# A nanobody interface on a DUF4160 protein

An arginine in a loop of the target, a DUF4160 domain-containing protein from Bacteroidales, met a threonine, a phenylalanine and a glutamate of the starting nanobody, each from a different binding loop (CDR). All structures and outcomes described here came from model predictions, not experiments.

Target sequence: MGKLMLLLYFILSVFPADATENRRHIHVVRRGSKKSHRGDTVAKIWIEQNGEKKIEVAWSELNADEEAEVLKAIDEHWEELNKLIDQVFAGKKIQIKRIK

Starting nanobody: EVQLVESGGGLVQPGRSLTLSCAASGFTVSDYIMTWYRQAPGKQRELVAFILDRGRRYADSVKGRFTISRDNAKNSIYLQMNSLRPEDTALYYCAAESTRPDDSGDDYIYWGQGTQVTVSS

Modelled complex:
């Protein structure tokens, strides 16, 4: 799992195996699990469509306030998140980015 | 071998202060997301505060009352708890979260065994 950005209660992440998918997305993982992998994902958020910025919930187990906070963080940091995702998909080491 | 050892818990009256410590071995605390969690009986574990690099974040329920800090020379983190309330009663855990996956693709969170804080008059 490539950890992109640390929120208070969540980690925004990608899986390197998803590099071949035609629509880029972010996995939202609730913090405090013993392991971080696909089974710990509580939401999947599309962040583009056809190369353009488009933030869309694919599916979510989050409540409305949690989802709004996650979507706001993705929107505000969209360009940084894409740069981090590019690095993860290229197999590069990254440091997790904190919001604020 | 990775170890996290919490200390400093106890029984205190409401309004008083307490300092928790977490001593780490087997890794360098400045390389990890260092977090305090707490769990009250019958409740789910909740995040209290974390520190990464120079950034610190707090749950709303403790903001302004609790302060997380790190001492790299002692390879330790601390939680200063001021204005304690009965609802702060819980088992407090130190945790270390990796900022990178290992080569197997697994991420690990290392947990201490916890230190009990009881706030009661």

Residues are numbered sequentially along each chain, not by an antibody scheme. Every substitution was in the binder, and each design was compared with the parent sequence, the best so far.

## Around the target's leucines and arginines

The first design changed Ile33 to Met in CDR1 and Leu52 to Val in CDR2. Ile33 had rested against target Leu6, and Leu52 against target Arg98. The result was a large predicted loss. The model could not place this binder reliably, so poorer fit from the altered side-chain lengths was only a guess.

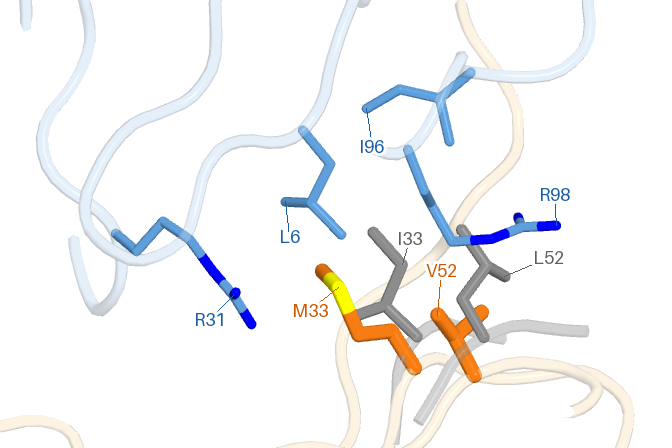
Ile33 to Met and Leu52 to Val, with old side chains gray, new ones orange, and target Leu6, Arg31, Ile96 and Arg98 blue. Here and below, any dashes link polar atoms that lie close in one sampled model; the text counts only contacts that most of the models share.

Leu52 to Gln, alone, replaced the same neighbor of target Arg98. Predicted affinity decreased. No dependable structure emerged, but a polar amide may have suited the arginine's hydrocarbon stem less well than leucine did.

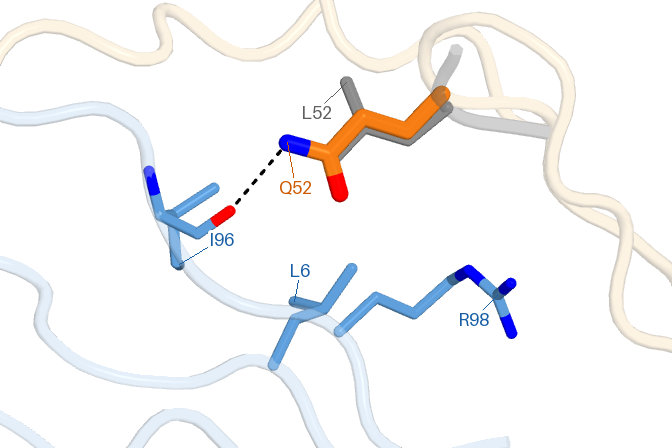
Leu52 to Gln, with target Leu6, Ile96 and Arg98.

In CDR3, Glu97 to His came with Pro101 to Trp. Glu97 had formed a salt bridge with target Arg31, while Pro101 grazed target Met1. This design was much less likely to bind, by the model. Its placement was uncertain, though removing the negative charge or adding a bulky ring could have been responsible.

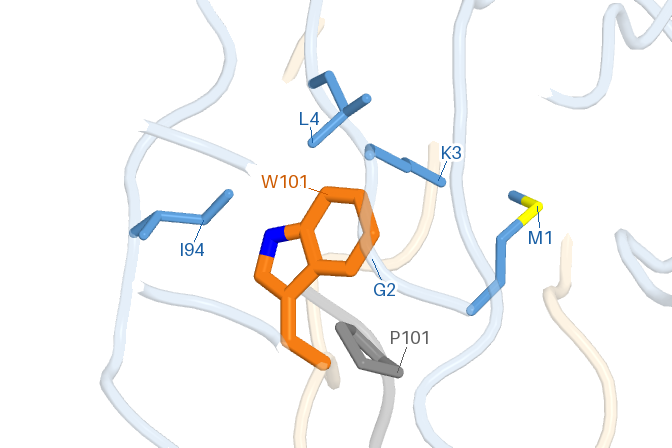
Pro101 to Trp, overlaid on the earlier design's pose, with target Met1, Lys3 and Ile94.

Tyr58 to Phe removed a hydroxyl from a CDR2 residue that only brushed target Leu8. Predicted affinity was essentially unchanged. The light contact persisted, suggesting that the hydroxyl contributed little, although binder Leu47 lost contact with target Arg31.

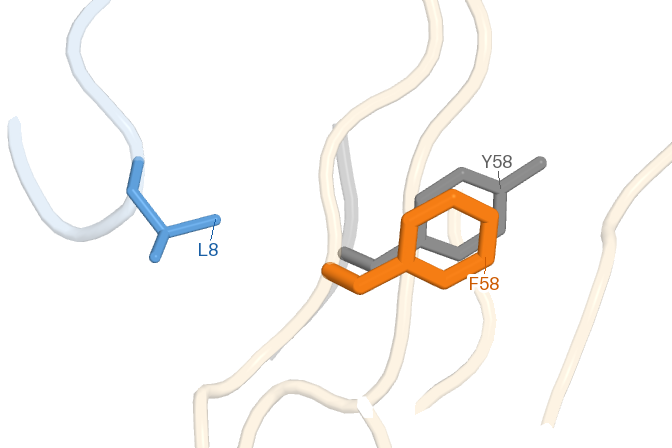
Tyr58 to Phe beside target Leu8.

Also in CDR2, Gly55 to Arg was paired with Arg57 to Glu. Gly55 had no regular partner, and Arg57 had leaned on target Leu8. The pair gave a predicted gain and entered the parent sequence. Arg55 made no lasting contact, Glu57 only skimmed target Leu8, and binder Asp103 now met target Lys93. These contacts did not clearly explain the gain.

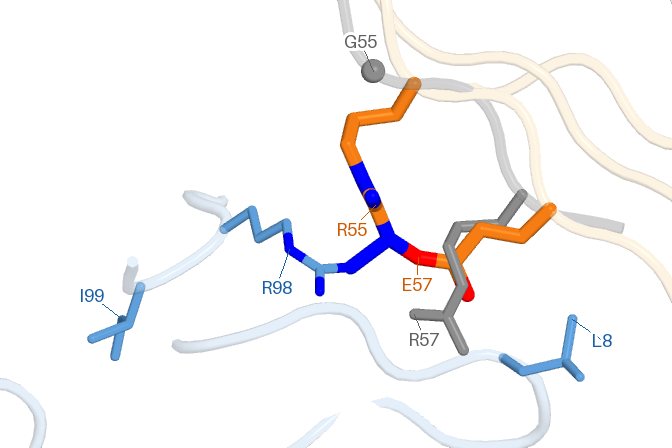
Gly55 to Arg and Arg57 to Glu, with target Leu8, Arg98 and Ile99.

The next design combined Phe50 to Val in CDR2 with Ser98 to Asp in CDR3. Phe50 had covered target Leu6, Leu8 and Arg31, and the Ser98 backbone had hydrogen-bonded to target Lys3. Predicted affinity decreased sharply. Asp98 kept that bond, but Val50 touched target Ile99 instead, and binder Tyr37 lost its hold on target Gly32. Valine was probably too small to replace the ring, though its effect was not isolated.

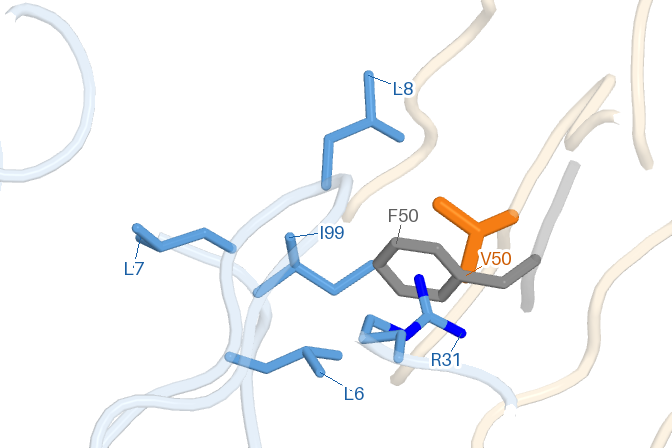
Phe50 to Val, with target Leu6, Leu8, Arg31 and Ile99.

## Along CDR3

Arg100 to Phe altered a residue whose backbone had hydrogen-bonded to target Lys3. The model predicted neither gain nor loss, and the parent sequence stayed. Phe100 lay against target Ile94 and Gln95, while binder Pro101 and Asp103 left target Lys93, perhaps an even trade.

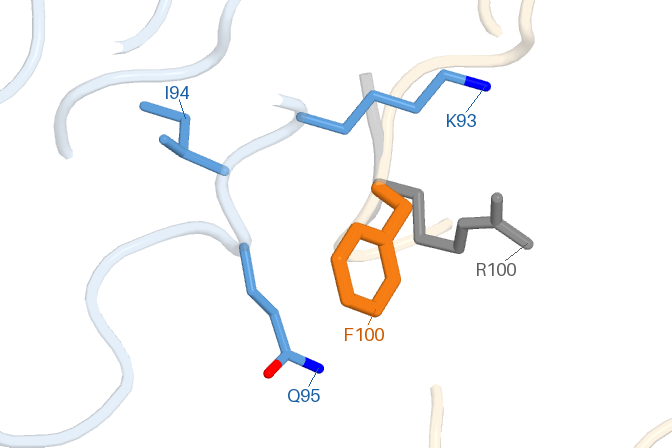
Arg100 to Phe, with target Lys93, Ile94 and Gln95.

Gly105 to Leu added a side chain where the binder had scarcely reached target His37. It was predicted to strengthen binding and was carried forward. Leu105 found no consistent partner, but binder Asp53 gained contact with target Lys100 and binder Thr99 with target Arg98, while binder Asp103 left target Lys93. Replacing a flexible glycine may have helped indirectly, by shaping the loop.

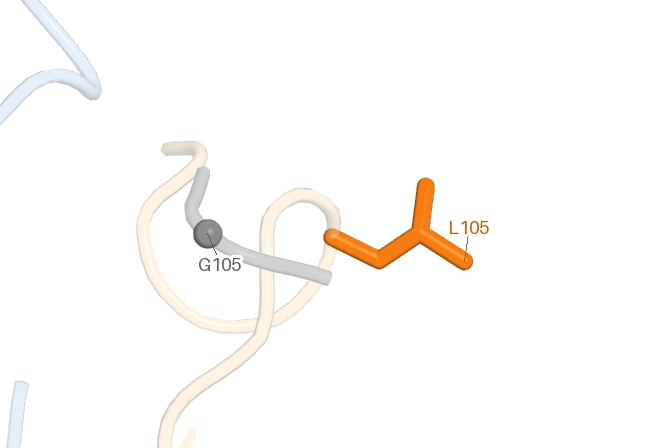
Gly105 to Leu, with the old binder overlaid on the new pose and no target residue near enough to draw.

Glu97 to Asp shortened the salt-bridge partner of target Arg31. Alongside it, Asp106 to Gln changed a residue that had initially paired with target Lys35 but by now had no stable contact. A large predicted loss followed. Asp97 paired with target Lys3 instead, and binder Asp53 lost its salt bridge to target Arg98. Reach, as well as charge, probably mattered at position 97.

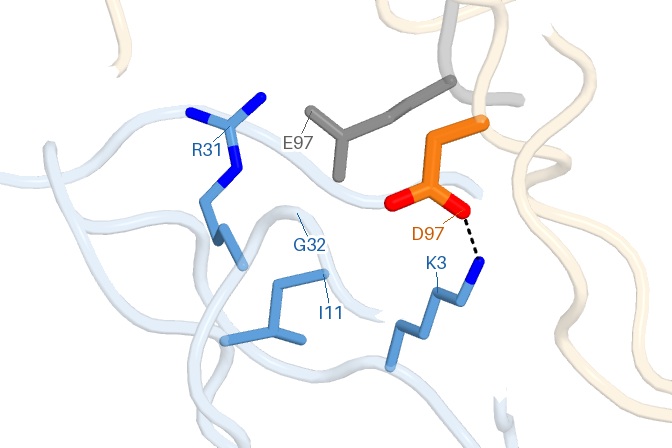
Glu97 to Asp, with target Lys3, Arg31 and Gly32.

Ser98 to Tyr and Pro101 to Tyr came next. The serine's backbone had bonded to target Lys3, and the proline had nestled against target Lys93 and Ile94. By the model, binding became far less likely. Tyr98 only grazed target Lys3, and Tyr101 target Ile94, suggesting that the enlarged loop no longer sat closely.

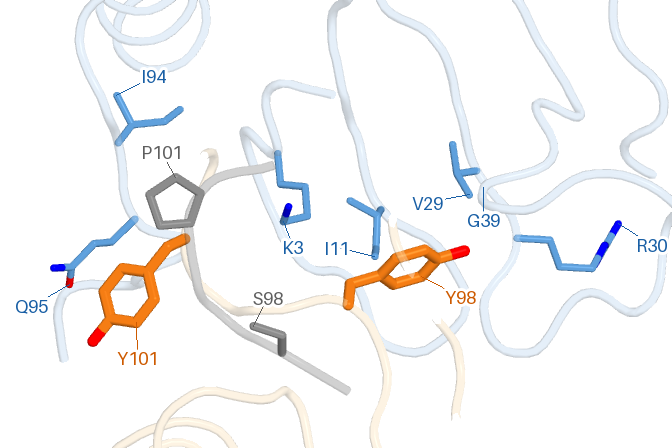
Ser98 to Tyr and Pro101 to Tyr, with target Lys3, Ile94 and Gln95.

## The ends of the target chain

Asp53 to Ser and Arg54 to Phe changed adjacent CDR2 residues. Asp53 had lain along target Arg98 through Lys100, forming a salt bridge with the arginine, and Arg54 had bonded to the backbone of target Lys100. The pair was predicted to weaken binding greatly. Ser53 merely touched target Arg98 and Phe54 had no regular partner, so lost polar bonds were the likely cause.

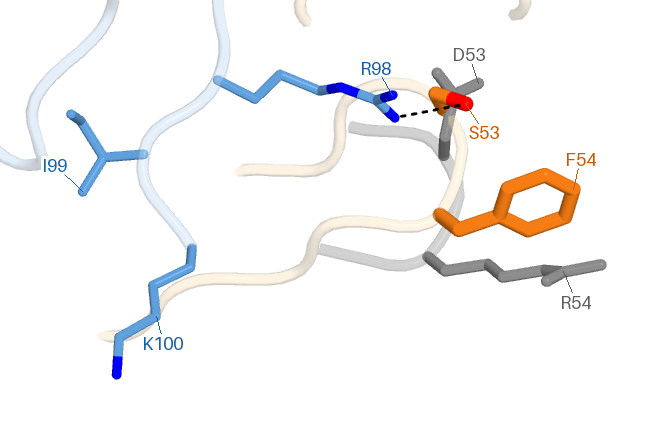
Asp53 to Ser and Arg54 to Phe, with target Arg98, Ile99 and Lys100.

Arg55 to Met accompanied Asp106 to Tyr. In this parent sequence, Arg55 hydrogen-bonded to the backbone of target Leu6, while Asp106 was unengaged. Predicted affinity decreased. Met55 met target Arg98 and Tyr106 hydrogen-bonded with target Lys3, but binder Ser30 and Asp53 lost their bonds to target Arg98 and Ile99, respectively. The new contacts apparently did not repay those given up.

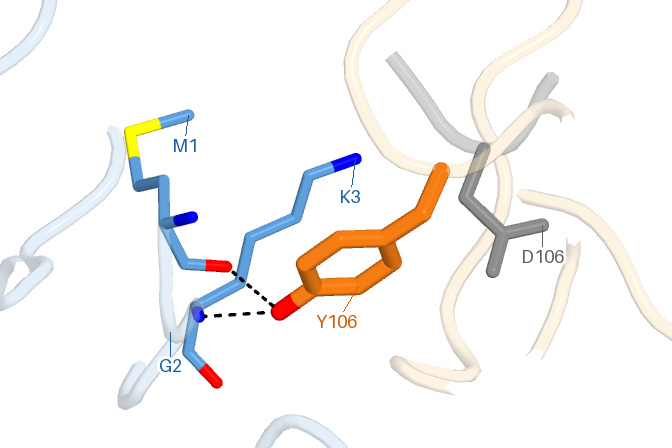
Asp106 to Tyr, with target Met1, Gly2 and Lys3.

Glu97 to Trp and Ser98 to Glu replaced the CDR3 partners of target Arg31 and Lys3, respectively. The predicted loss was large. The model settled on no trustworthy complex, but tryptophan cannot form a salt bridge, and the result fit the other designs lacking Glu97.

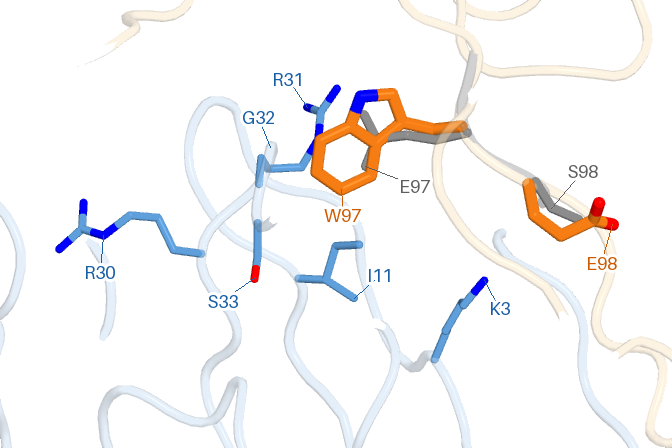
Glu97 to Trp and Ser98 to Glu, overlaid on the earlier design's pose, with target Lys3, Arg31 and Gly32.

Tyr58 to Ser trimmed the residue brushing target Leu8, while Asp102 to Ile changed a CDR3 residue resting on target Met1. This design was less likely to bind, by the model. Ser58 still skimmed target Leu8, and Ile102 added a backbone bond with target Met1 and contact with target Ser36. Binder Ser30 and Asp53 again lost their bonds to target Arg98 and Ile99, which may have outweighed the additions.

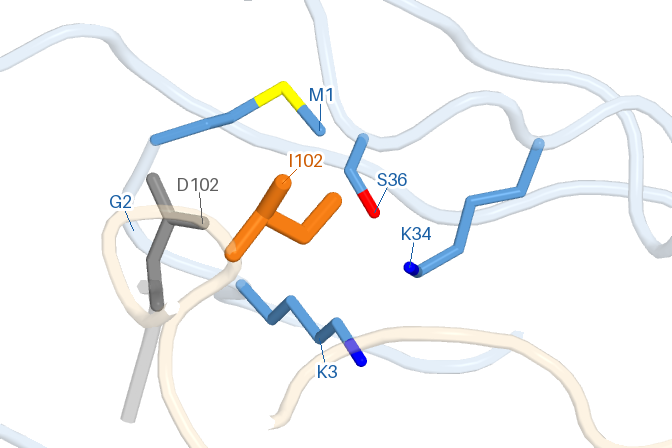
Asp102 to Ile, with target Met1, Lys3, Lys34 and Ser36.

Arg100 to Tyr was combined with Pro101 to Phe. Arg100 had lightly touched target Lys3, Ile94 and Gln95, and Pro101 had sat against target Lys93 and Ile94. The outcome was a predicted loss. Tyr100 contacted target Gln95, Phe101 shifted to target Met1, Gly2 and Pro16, and binder Arg54 released target Lys100. As before, an aromatic ring seemed a poor substitute for compact, rigid proline.

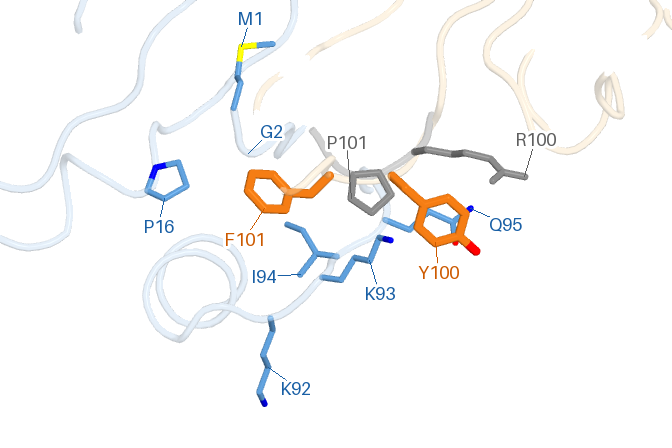
Arg100 to Tyr and Pro101 to Phe, with target Met1, Pro16, Lys93, Ile94 and Gln95.

Asp102 to Ile recurred, now with Ile109 to Ser in CDR3. The old residues had touched target Met1 and Gly32, respectively. Predicted affinity increased, and both substitutions were kept. Ile102 made a backbone bond with target Met1 and lay against it and target Lys3, while Ser109 grazed target Ser33 and Lys34. Isoleucine plausibly suited the nonpolar methionine, but it had also appeared in a losing design, so the credit belonged to the pair.

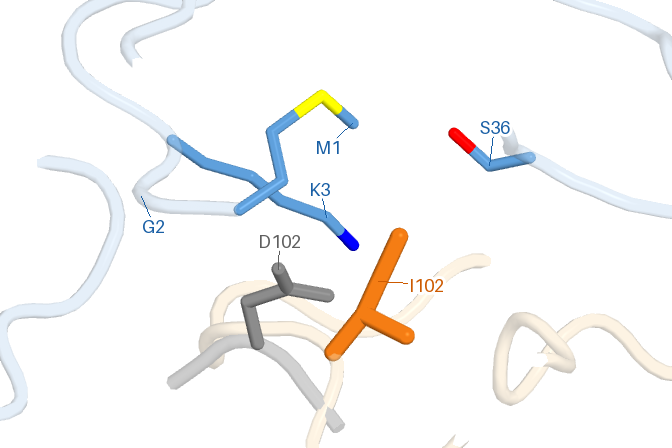
Asp102 to Ile, with target Met1, Gly2, Lys3 and Ser36.

Asp53 to Leu replaced the salt-bridge partner of target Arg98, and Ser109 to Thr enlarged the residue near target Ser33 and Lys34. Predicted affinity decreased steeply. Thr109 bonded to the backbone of target Ser33, but Leu53 kept only packing against target Arg98, and binder Arg54 lost target Lys100. As with serine there, the missing charge at position 53 was a likely cause.

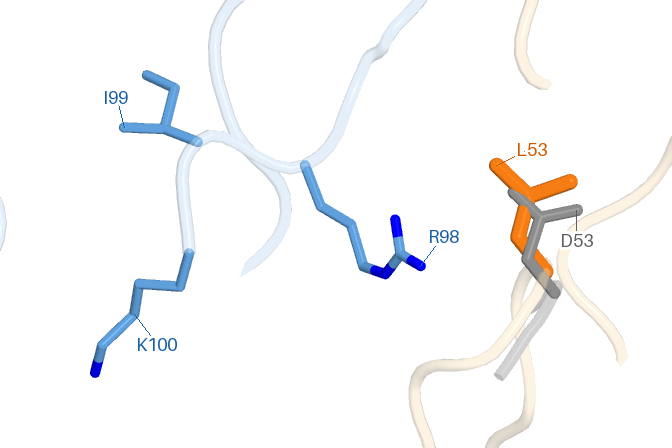
Asp53 to Leu, with target Arg98, Ile99 and Lys100.

## The whole interface

The best design carried Gly55 to Arg, Arg57 to Glu, Asp102 to Ile, Gly105 to Leu and Ile109 to Ser. It showed a large predicted gain over the start, and the model was confident of its interface.

Best sequence: EVQLVESGGGLVQPGRSLTLSCAASGFTVSDYIMTWYRQAPGKQRELVAFILDRRREYADSVKGRFTISRDNAKNSIYLQMNSLRPEDTALYYCAAESTRPIDSLDDYSYWGQGTQVTVSS

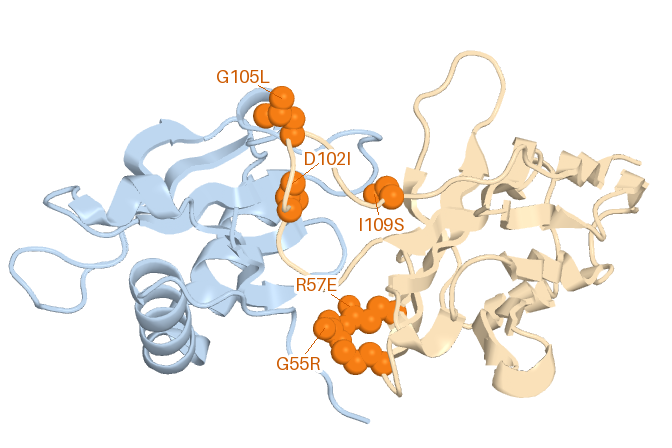
The final complex, with the target pale blue, the binder pale orange and side chains differing from the start as orange spheres.

The predictions favored acidic binder residues facing the target's arginines: Glu97, at its full length, for target Arg31, and Asp53 for target Arg98, with binder Arg54 holding target Lys100. They also favored nonpolar packing, from binder Ile33 and aromatic Phe50 on the target's leucines and binder Leu52 on target Arg98. In CDR3, they preferred small Ser98, rigid Pro101 and leucine over glycine at 105. Binder Arg55 with Glu57, and Ile102 with Ser109, were favored as pairs.

Designs fared worse in the model when they removed or shortened the acids at 53 and 97, shrank Phe50, made Leu52 polar, or put aromatic rings at 98 or 101. Most of those substitutions came in pairs, so their individual roles remained inferences.